Residue swaps in a minibinder modelled against SecB

The target is the preprotein translocase subunit SecB from Lactobacillales.

Target sequence: MVAIKFENYIVNNIDYTRNDEYENEEGNIAIDPNFSAKIYYANTRAVVEINVEINKNQDNAPFALEVTISGFFELDDVKFEKNDNMSEFKQMLSSNALAILYPYVRNMVSDITLKSNEFPALTLPVMNFVNLVQKEGKVEFIDMSGDME

Starting binder sequence: RSIFEQIEEAMEDVEVGKILVVPFTDPDFPDYRLQVGASKDEDGNVVILQAAVKGENGVVANWVNGEFIPSDDIEDDLLDYFIDAVDELLAEQ

The two are predicted to dock like this:
Amino acid sequence: MVAIKFENYIVNNIDYTRNDEYENEEGNIAIDPNFSAKIYYANTRAVVEINVEINKNQDNAPFALEVTISGFFELDDVKFEKNDNMSEFKQMLSSNALAILYPYVRNMVSDITLKSNEFPALTLPVMNFVNLVQKEGKVEFIDMSGDME
Amino acid sequence: RSIFEQIEEAMEDVEVGKILVVPFTDPDFPDYRLQVGASKDEDGNVVILQAAVKGENGVVANWVNGEFIPSDDIEDDLLDYFIDAVDELLAEQ
């Protein structure tokens, strides 16, 4: 089994925009979070970038929010050779690394929306993480070995 | 019909992974609204994610990540109403 070691994370981007044209109706408010990730790997290191977009480019939403963070990981399996188990490696890296990073993104979304003081602070549901890990095309792997990363 | 049952009805057509915020009013607190955010779990069951009390000048109390975060200015009766409503929602969940 490939073990990963989380070192730290950074915030790449936080972009919150209130929709000044949103009509304040007393009806229900739909919130549509969309997650994606990019995983850059080389040798014994990986950088995992996770992105969430909430109501981006939606005209009738109270706000739009985008958060992007990057986590830095060391891969603790010097005997795991590429080519023999590349699919298993990618699956383990994505599920383990995203499980470590998702709480940070979830907390940032909650903190930002709390400070907006206009709408309930958002708690991203567990199913958004499950969908990120399970849905094809949500996670992109980028081999950086040729770039001396 | 309970607040939770009203949320379940509103959520009937909501897809897993999406969040719906449902507002409620109470005649005892006509200047305030209780806003409840919900989603669905893997089995399609409604899960309460967050709640807030919104007044004329913004949100005056939040329940988020299992914590109550009131404003300094919230009246005790309103805060008690909010706590009781959230406790009832969680008990039915």

All structures and binding outcomes described here come from computation, and none is an experimental measurement.

The first variant carries I19N, in the binder's first strand, and is predicted to destabilize the complex greatly. In the starting design, Ile19 forms a main-chain hydrogen bond with target Ile31 and rests against Ile31 and Pro125. Asn19 keeps the bond and the Ile31 contact but no longer reaches Pro125. Elsewhere, binder Lys54 loses its hydrogen bond to the backbone of target Glu118. A polar amide is probably a poor match for these nonpolar neighbours, even with the backbone pairing intact. The swap is dropped.

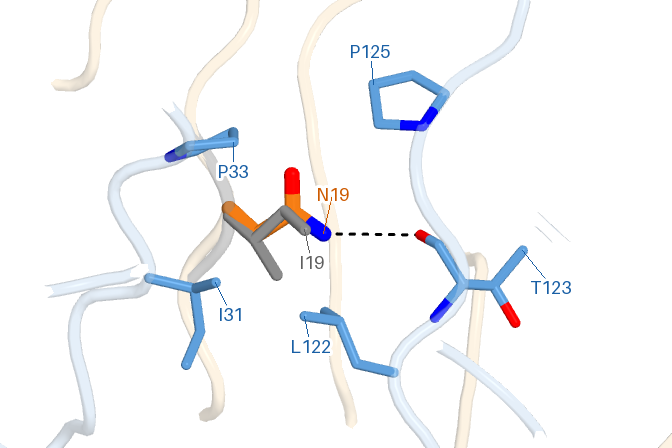
I19N beside target Ile31, Pro33, Leu122, Thr123 and Pro125, with the old side chain in gray, the new one in orange and target residues in blue. Here and below, any dashes link polar atoms that lie close in one sampled model; the text goes by what most predictions agree on, which may be fewer bonds.

The next variant combines I19V with V59A, in the fourth strand. Relative to the starting design, the predicted result is a large destabilization. Val19 retains the contacts of isoleucine and also touches target Leu122. Ala59 still bonds to the main chain of target Asn117, but gives up the packing that valine made against Asn117, Glu118 and Phe119, and the bond from binder Lys54 to Glu118 again disappears. Lost coverage of this target loop is a plausible cause, although the effects of the two swaps cannot be separated. Neither is kept.

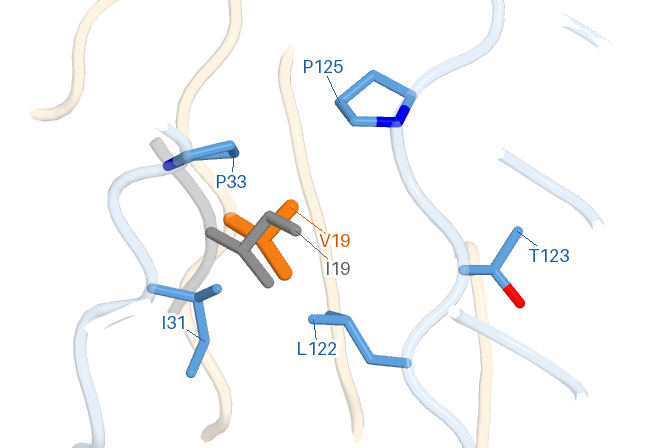
I19V shown with target Ile31, Pro33, Leu122, Thr123 and Pro125.

D41Y, in the second strand, leaves the predicted stability of the complex about the same. Asp41 only grazes target Met127, whereas the tyrosine ring lies against it. Aromatic rings are generally good partners for methionine, but this contact appears to add little. The starting design remains the best design so far.

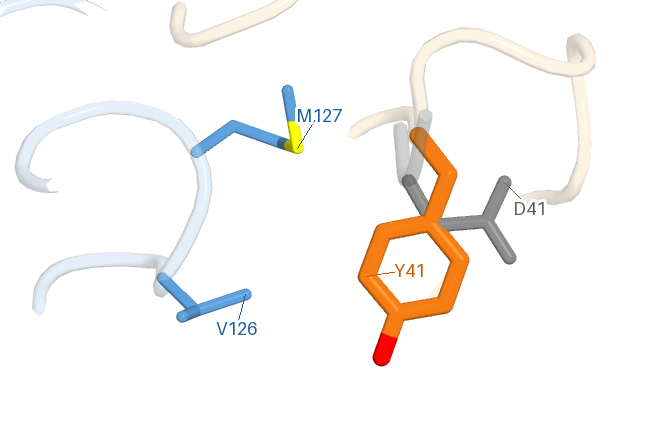
D41Y shown with target Val126 and Met127.

With Q50S, in the third strand, the complex is predicted to be neither stabilized nor destabilized. Gln50 lies against target Ala121 and Leu122. The shorter serine trades that packing for a hydrogen bond to the Ala121 backbone, while binder Ser39 loses contact with target Pro125. The gain and the losses may roughly cancel, and the swap is not adopted.

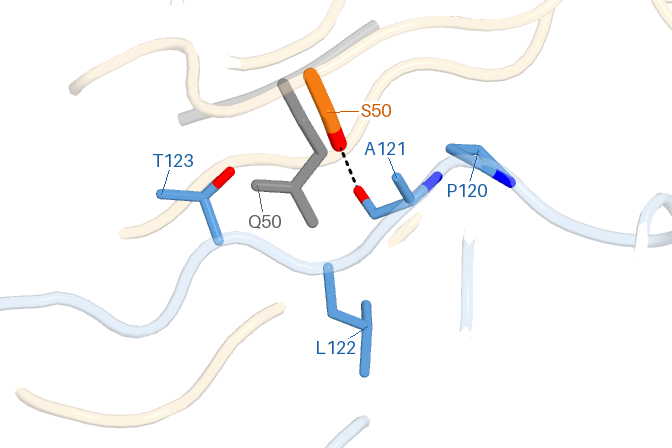
Q50S shown with target Pro120, Ala121, Leu122 and Thr123.

Q35R, in the second strand, is predicted to destabilize the complex. Gln35 sits against target Pro120. Arginine keeps that contact, extends to Phe119 and forms a salt bridge with target Glu25, but binder Lys54 no longer bonds to the Glu118 backbone. One reading is that the long, charged side chain disturbs the fit around this loop by more than an ion pair can repay. Gln35 is retained.

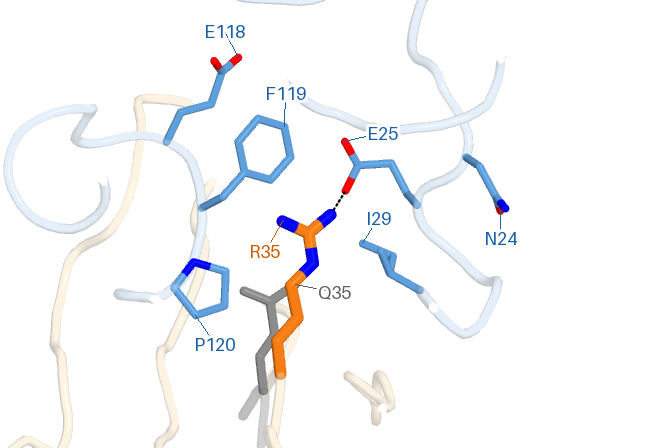
Q35R shown with target Asn24, Glu25, Ile29, Glu118, Phe119 and Pro120.

Returning to position 50, the swap Q50F is predicted to stabilize the complex. Where glutamine met only target Ala121 and Leu122, the phenyl ring spreads along the stretch from Pro120 to Thr123. Binder Ser39 loses its contact with Pro125, as it did in the serine variant. A broad, flat side chain likely covers this mostly nonpolar loop better than either polar residue does. This variant becomes the best design so far, and Phe50 is carried forward.

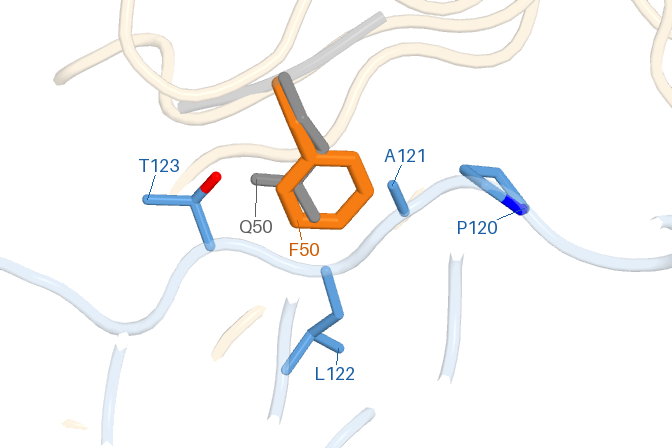
Q50F shown with target Pro120, Ala121, Leu122 and Thr123.

Pairing E42R, in a binder loop, with F50L is predicted to destabilize the complex strongly compared with the Phe50 design. Leu50 keeps contact with target Pro120 and Leu122 but not with Ala121 or Thr123. Arg42 settles against target Met127, where glutamate only brushed Met127 and Asn128. The binder also shifts its position on the target. Reduced coverage of the loop, the charge reversal or both could be responsible, and both swaps are discarded.

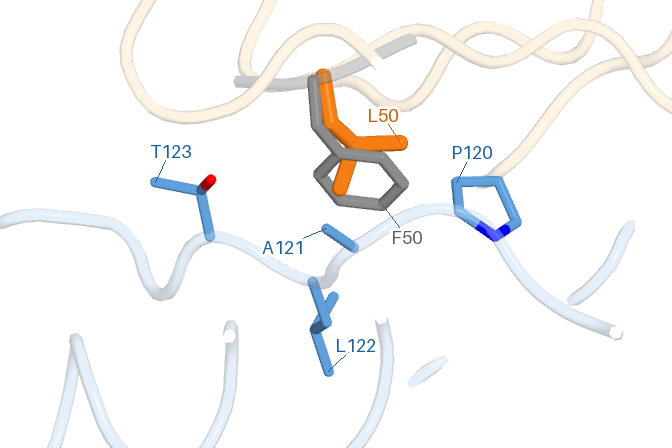
F50L shown with target Pro120, Ala121, Leu122 and Thr123.

L20I, in the first strand, makes essentially no difference to predicted stability. Both side chains lie against target Asn28 and Ala30, which suggests that this surface is indifferent to where the chain branches. Hydrogen bonds to target Thr123 appear from binder Asn65 and from the backbone of binder Leu49, with no net benefit. Leu20 stays.

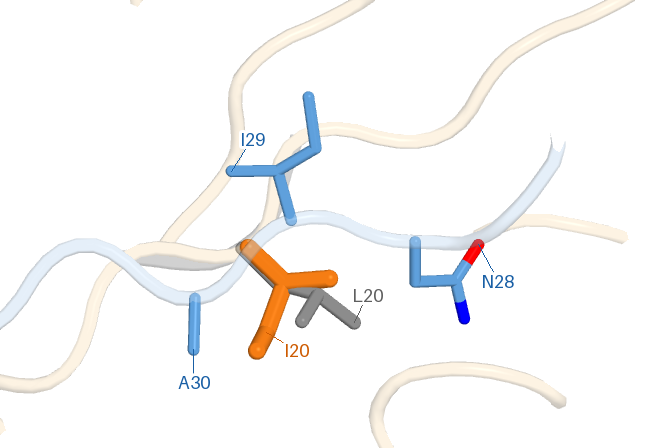
L20I shown with target Asn28, Ile29 and Ala30.

One position along, V21I is predicted to stabilize the complex. In the best design so far, Val21 is held to target Ile29 by a main-chain hydrogen bond, with little packing from its side chain. Isoleucine preserves the bond and packs against Ile29, Ile31 and Pro120. Its extra carbon probably fills nonpolar space that valine leaves open, while its beta branching remains well suited to a strand. The design with Ile21 and Phe50 is now the best design so far.

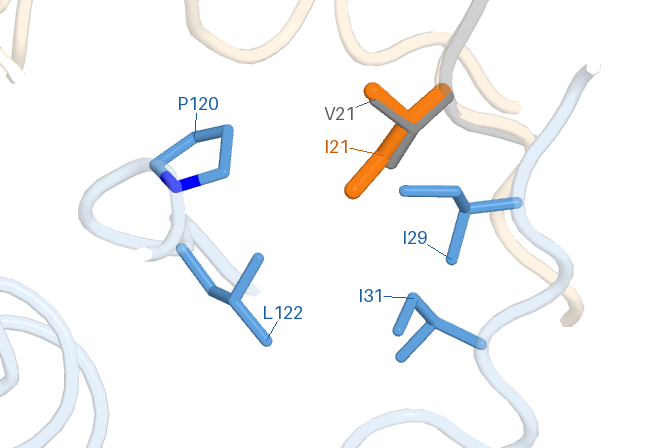
V21I shown with target Ile29, Ile31, Pro120 and Leu122.

Predicted stability is about unchanged by L20M. Methionine contacts target Asn28 and Ala30 just as leucine does. Together with the isoleucine variant, this suggests that position 20 accepts nonpolar side chains of similar size whatever their shape. The swap is not taken up.

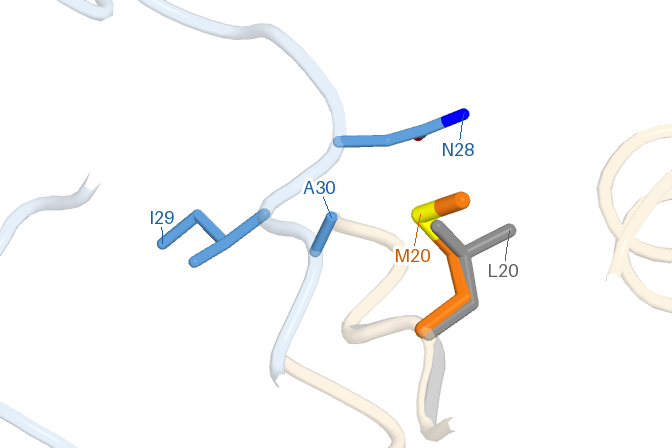
L20M shown with target Asn28, Ile29 and Ala30.

A variant combining the reversion I21V with N62I, in the fourth strand, is predicted to destabilize the complex severely. Val21 keeps the main-chain bond to target Ile29, but its side chain touches Phe119 in place of Ile29, Ile31 and Pro120. Ile62 still rests on target Leu114, yet cannot make the hydrogen bond that asparagine made to the Ala121 backbone. New contacts from binder Ile19 to Leu122 and Leu124, and from binder Lys54 to Glu118, do not compensate. This variant alone cannot divide the loss between the swaps, and neither is kept.

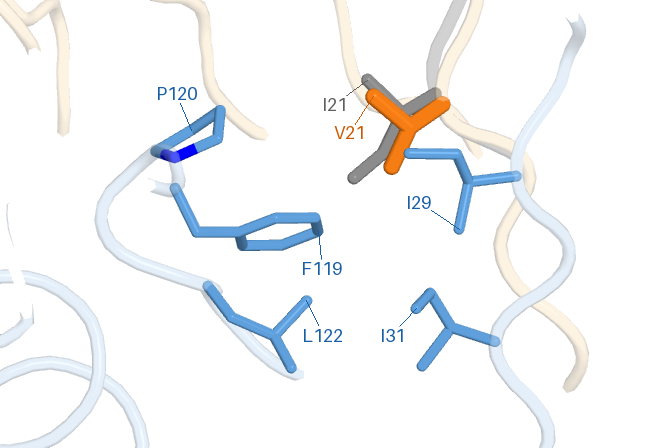
I21V shown with target Ile29, Ile31, Phe119, Pro120 and Leu122.

For A52S, in the third strand, the prediction is no appreciable change in stability. Serine sits against target Pro120 as alanine does, so the site seems to tolerate a small hydroxyl group. Elsewhere, binder Val64 gains contact with target Ala121 and binder Asn65 bonds to Thr123, to little effect. The best design so far is unchanged.

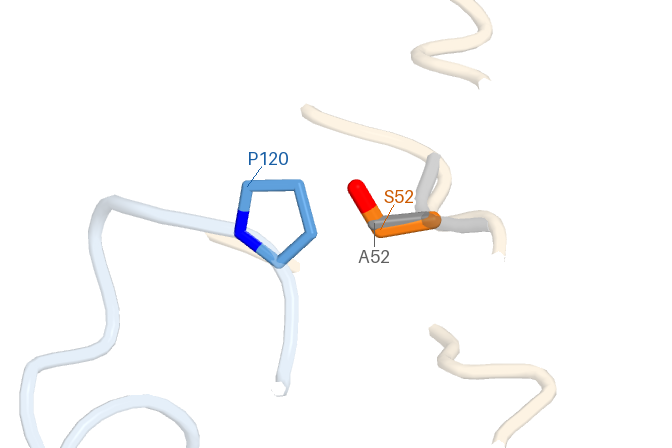
A52S shown with target Pro120.

N62I on its own, with Ile21 in place, is predicted to destabilize the complex greatly. The contact with target Leu114 survives, but the hydrogen bond to the Ala121 backbone is lost. Binder Ile19 gains a contact with Leu124 and binder Lys54 one with Glu118, again without rescuing the design. This swap is therefore enough for a large predicted loss without the reversion at position 21. The likely reason is that isoleucine leaves a polar backbone group on the target without its partner. Asn62 is retained.

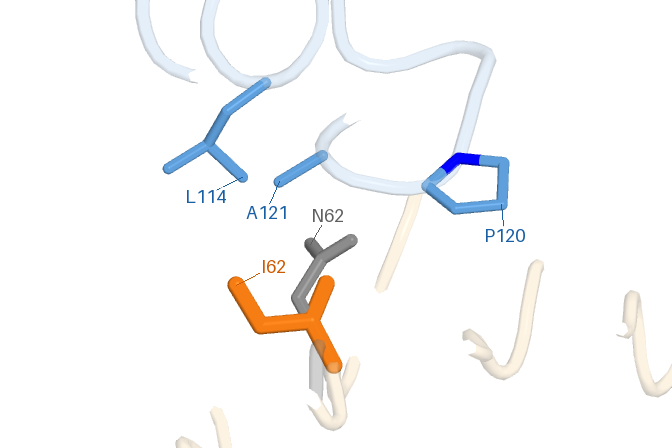
N62I shown with target Leu114, Pro120 and Ala121.

Together, E42Y and the third-strand swap L49S leave predicted stability about where it was. Tyr42 extends the glutamate's contact with target Met127 to Val126 and Val130. Ser49 gives up the leucine's packing on target Pro125 and only skims Thr123, while binder Val22 picks up a contact with target Asn28. A gain at one site may offset a loss at the other, or both may matter little. The pair is not carried forward.

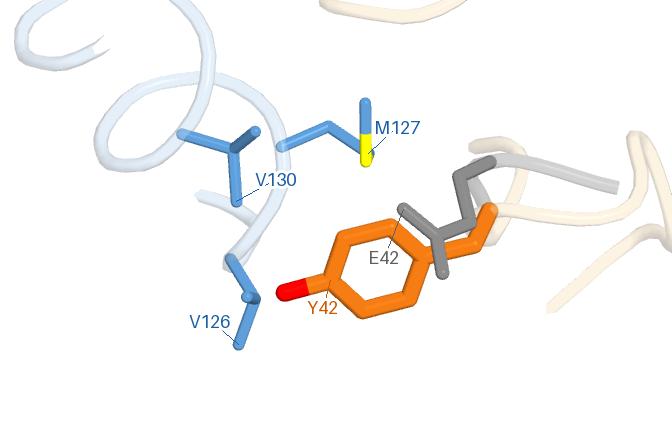
E42Y shown with target Val126, Met127 and Val130.

The combination of D26N, in a binder loop, and A52G is predicted to stabilize the complex. Neither Asp26 nor Asn26 makes a lasting contact with the target, and Gly52 has less contact with target Pro120 than alanine did. Elsewhere, binder Ile19 reaches target Pro33, the Leu49 backbone bonds to Thr123, and Val64 meets Ala121. Binder Ile21 loses Pro120, and Val59 loses its backbone-to-backbone bond with Asn117. These contacts do not clearly explain the gain. Removing a methyl group may let the target loop settle differently, and removing a negative charge may suit an acidic target, but neither swap is tested alone. Both are carried forward in the new best design so far.

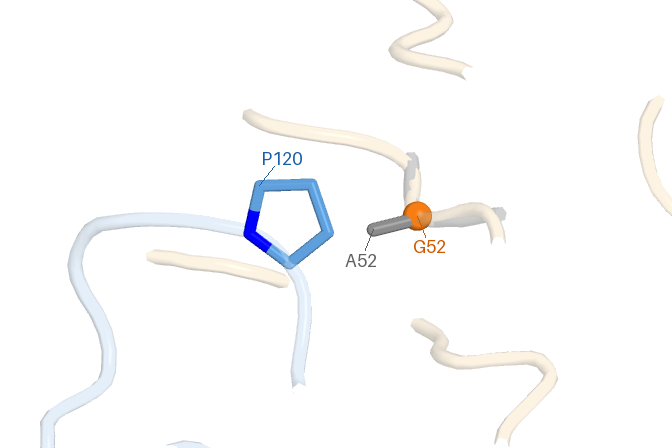
A52G shown with target Pro120.

R33W, in the second strand, is predicted to be roughly neutral for the complex. Arg33 forms a salt bridge with target Glu26, whereas tryptophan finds no stable partner on the target. The ion pair thus appears to contribute little, as is common when water competes for the charges. Arg33 stays.

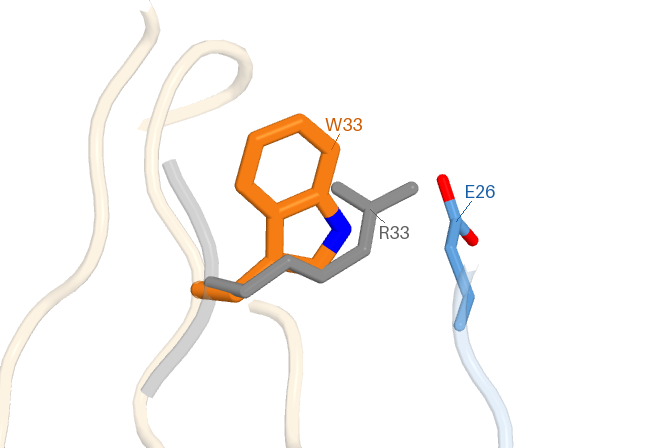
R33W shown with target Glu26.

I3M, in the binder's first helix, also has no notable effect on predicted stability. Neither side chain is in steady contact with the target, so a neutral result is unsurprising for an exchange of similar nonpolar residues. The swap is not kept.

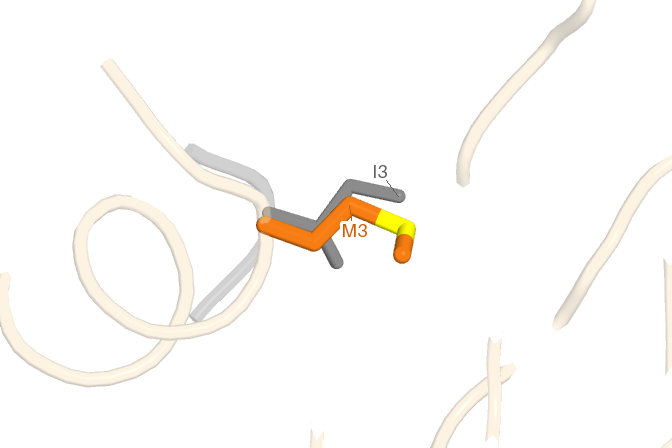
I3M, with no target residue near enough to be drawn.

The best design overall carries V21I, D26N, Q50F and A52G. It is predicted to form a far more stable complex than the starting design, and its interface is modelled with confidence.

Final binder sequence: RSIFEQIEEAMEDVEVGKILIVPFTNPDFPDYRLQVGASKDEDGNVVILFAGVKGENGVVANWVNGEFIPSDDIEDDLLDYFIDAVDELLAEQ

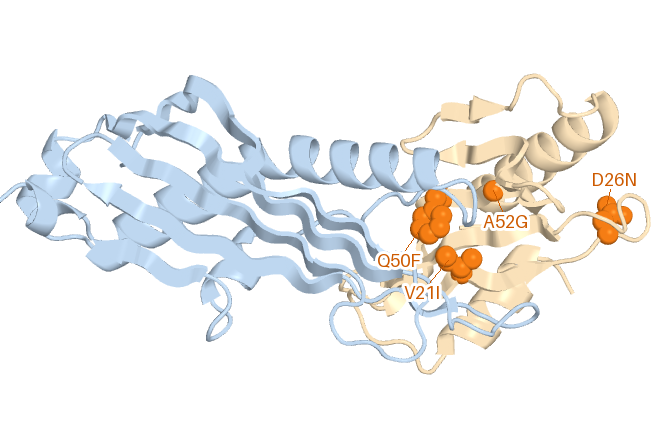
The whole final complex, with the target in pale blue, the binder in pale orange and the side chains that differ from the start as orange spheres.

Against this target, the predictions favor a binder strand that pairs with the backbone of target Ile29 and Ile31 and presents nonpolar side chains at positions 19 and 21. Isoleucine does better than asparagine at 19 and better than valine at 21. Between them, position 20 accepts leucine, isoleucine or methionine.

Along the target loop from Asn117 to Pro125, the predictions favor a mix of nonpolar coverage and hydrogen bonds to the backbone. Binder position 50 is best served by an aromatic ring spanning Pro120 to Thr123, and position 62 by a polar side chain such as asparagine that can bond to Ala121. Val59 and the bond from Lys54 to Glu118 seem worth preserving, although neither is tested in isolation. Small residues fit at position 52, with glycine favored when accompanied by Asn26.

The swaps to avoid, by these predictions, are a polar amide at binder position 19, arginine at 35 and a purely nonpolar replacement for Asn62. The pairs I19V with V59A and E42R with F50L are also disfavored. Extra packing near target Met127 and salt bridges to target Glu25 or Glu26 show no clear predicted benefit.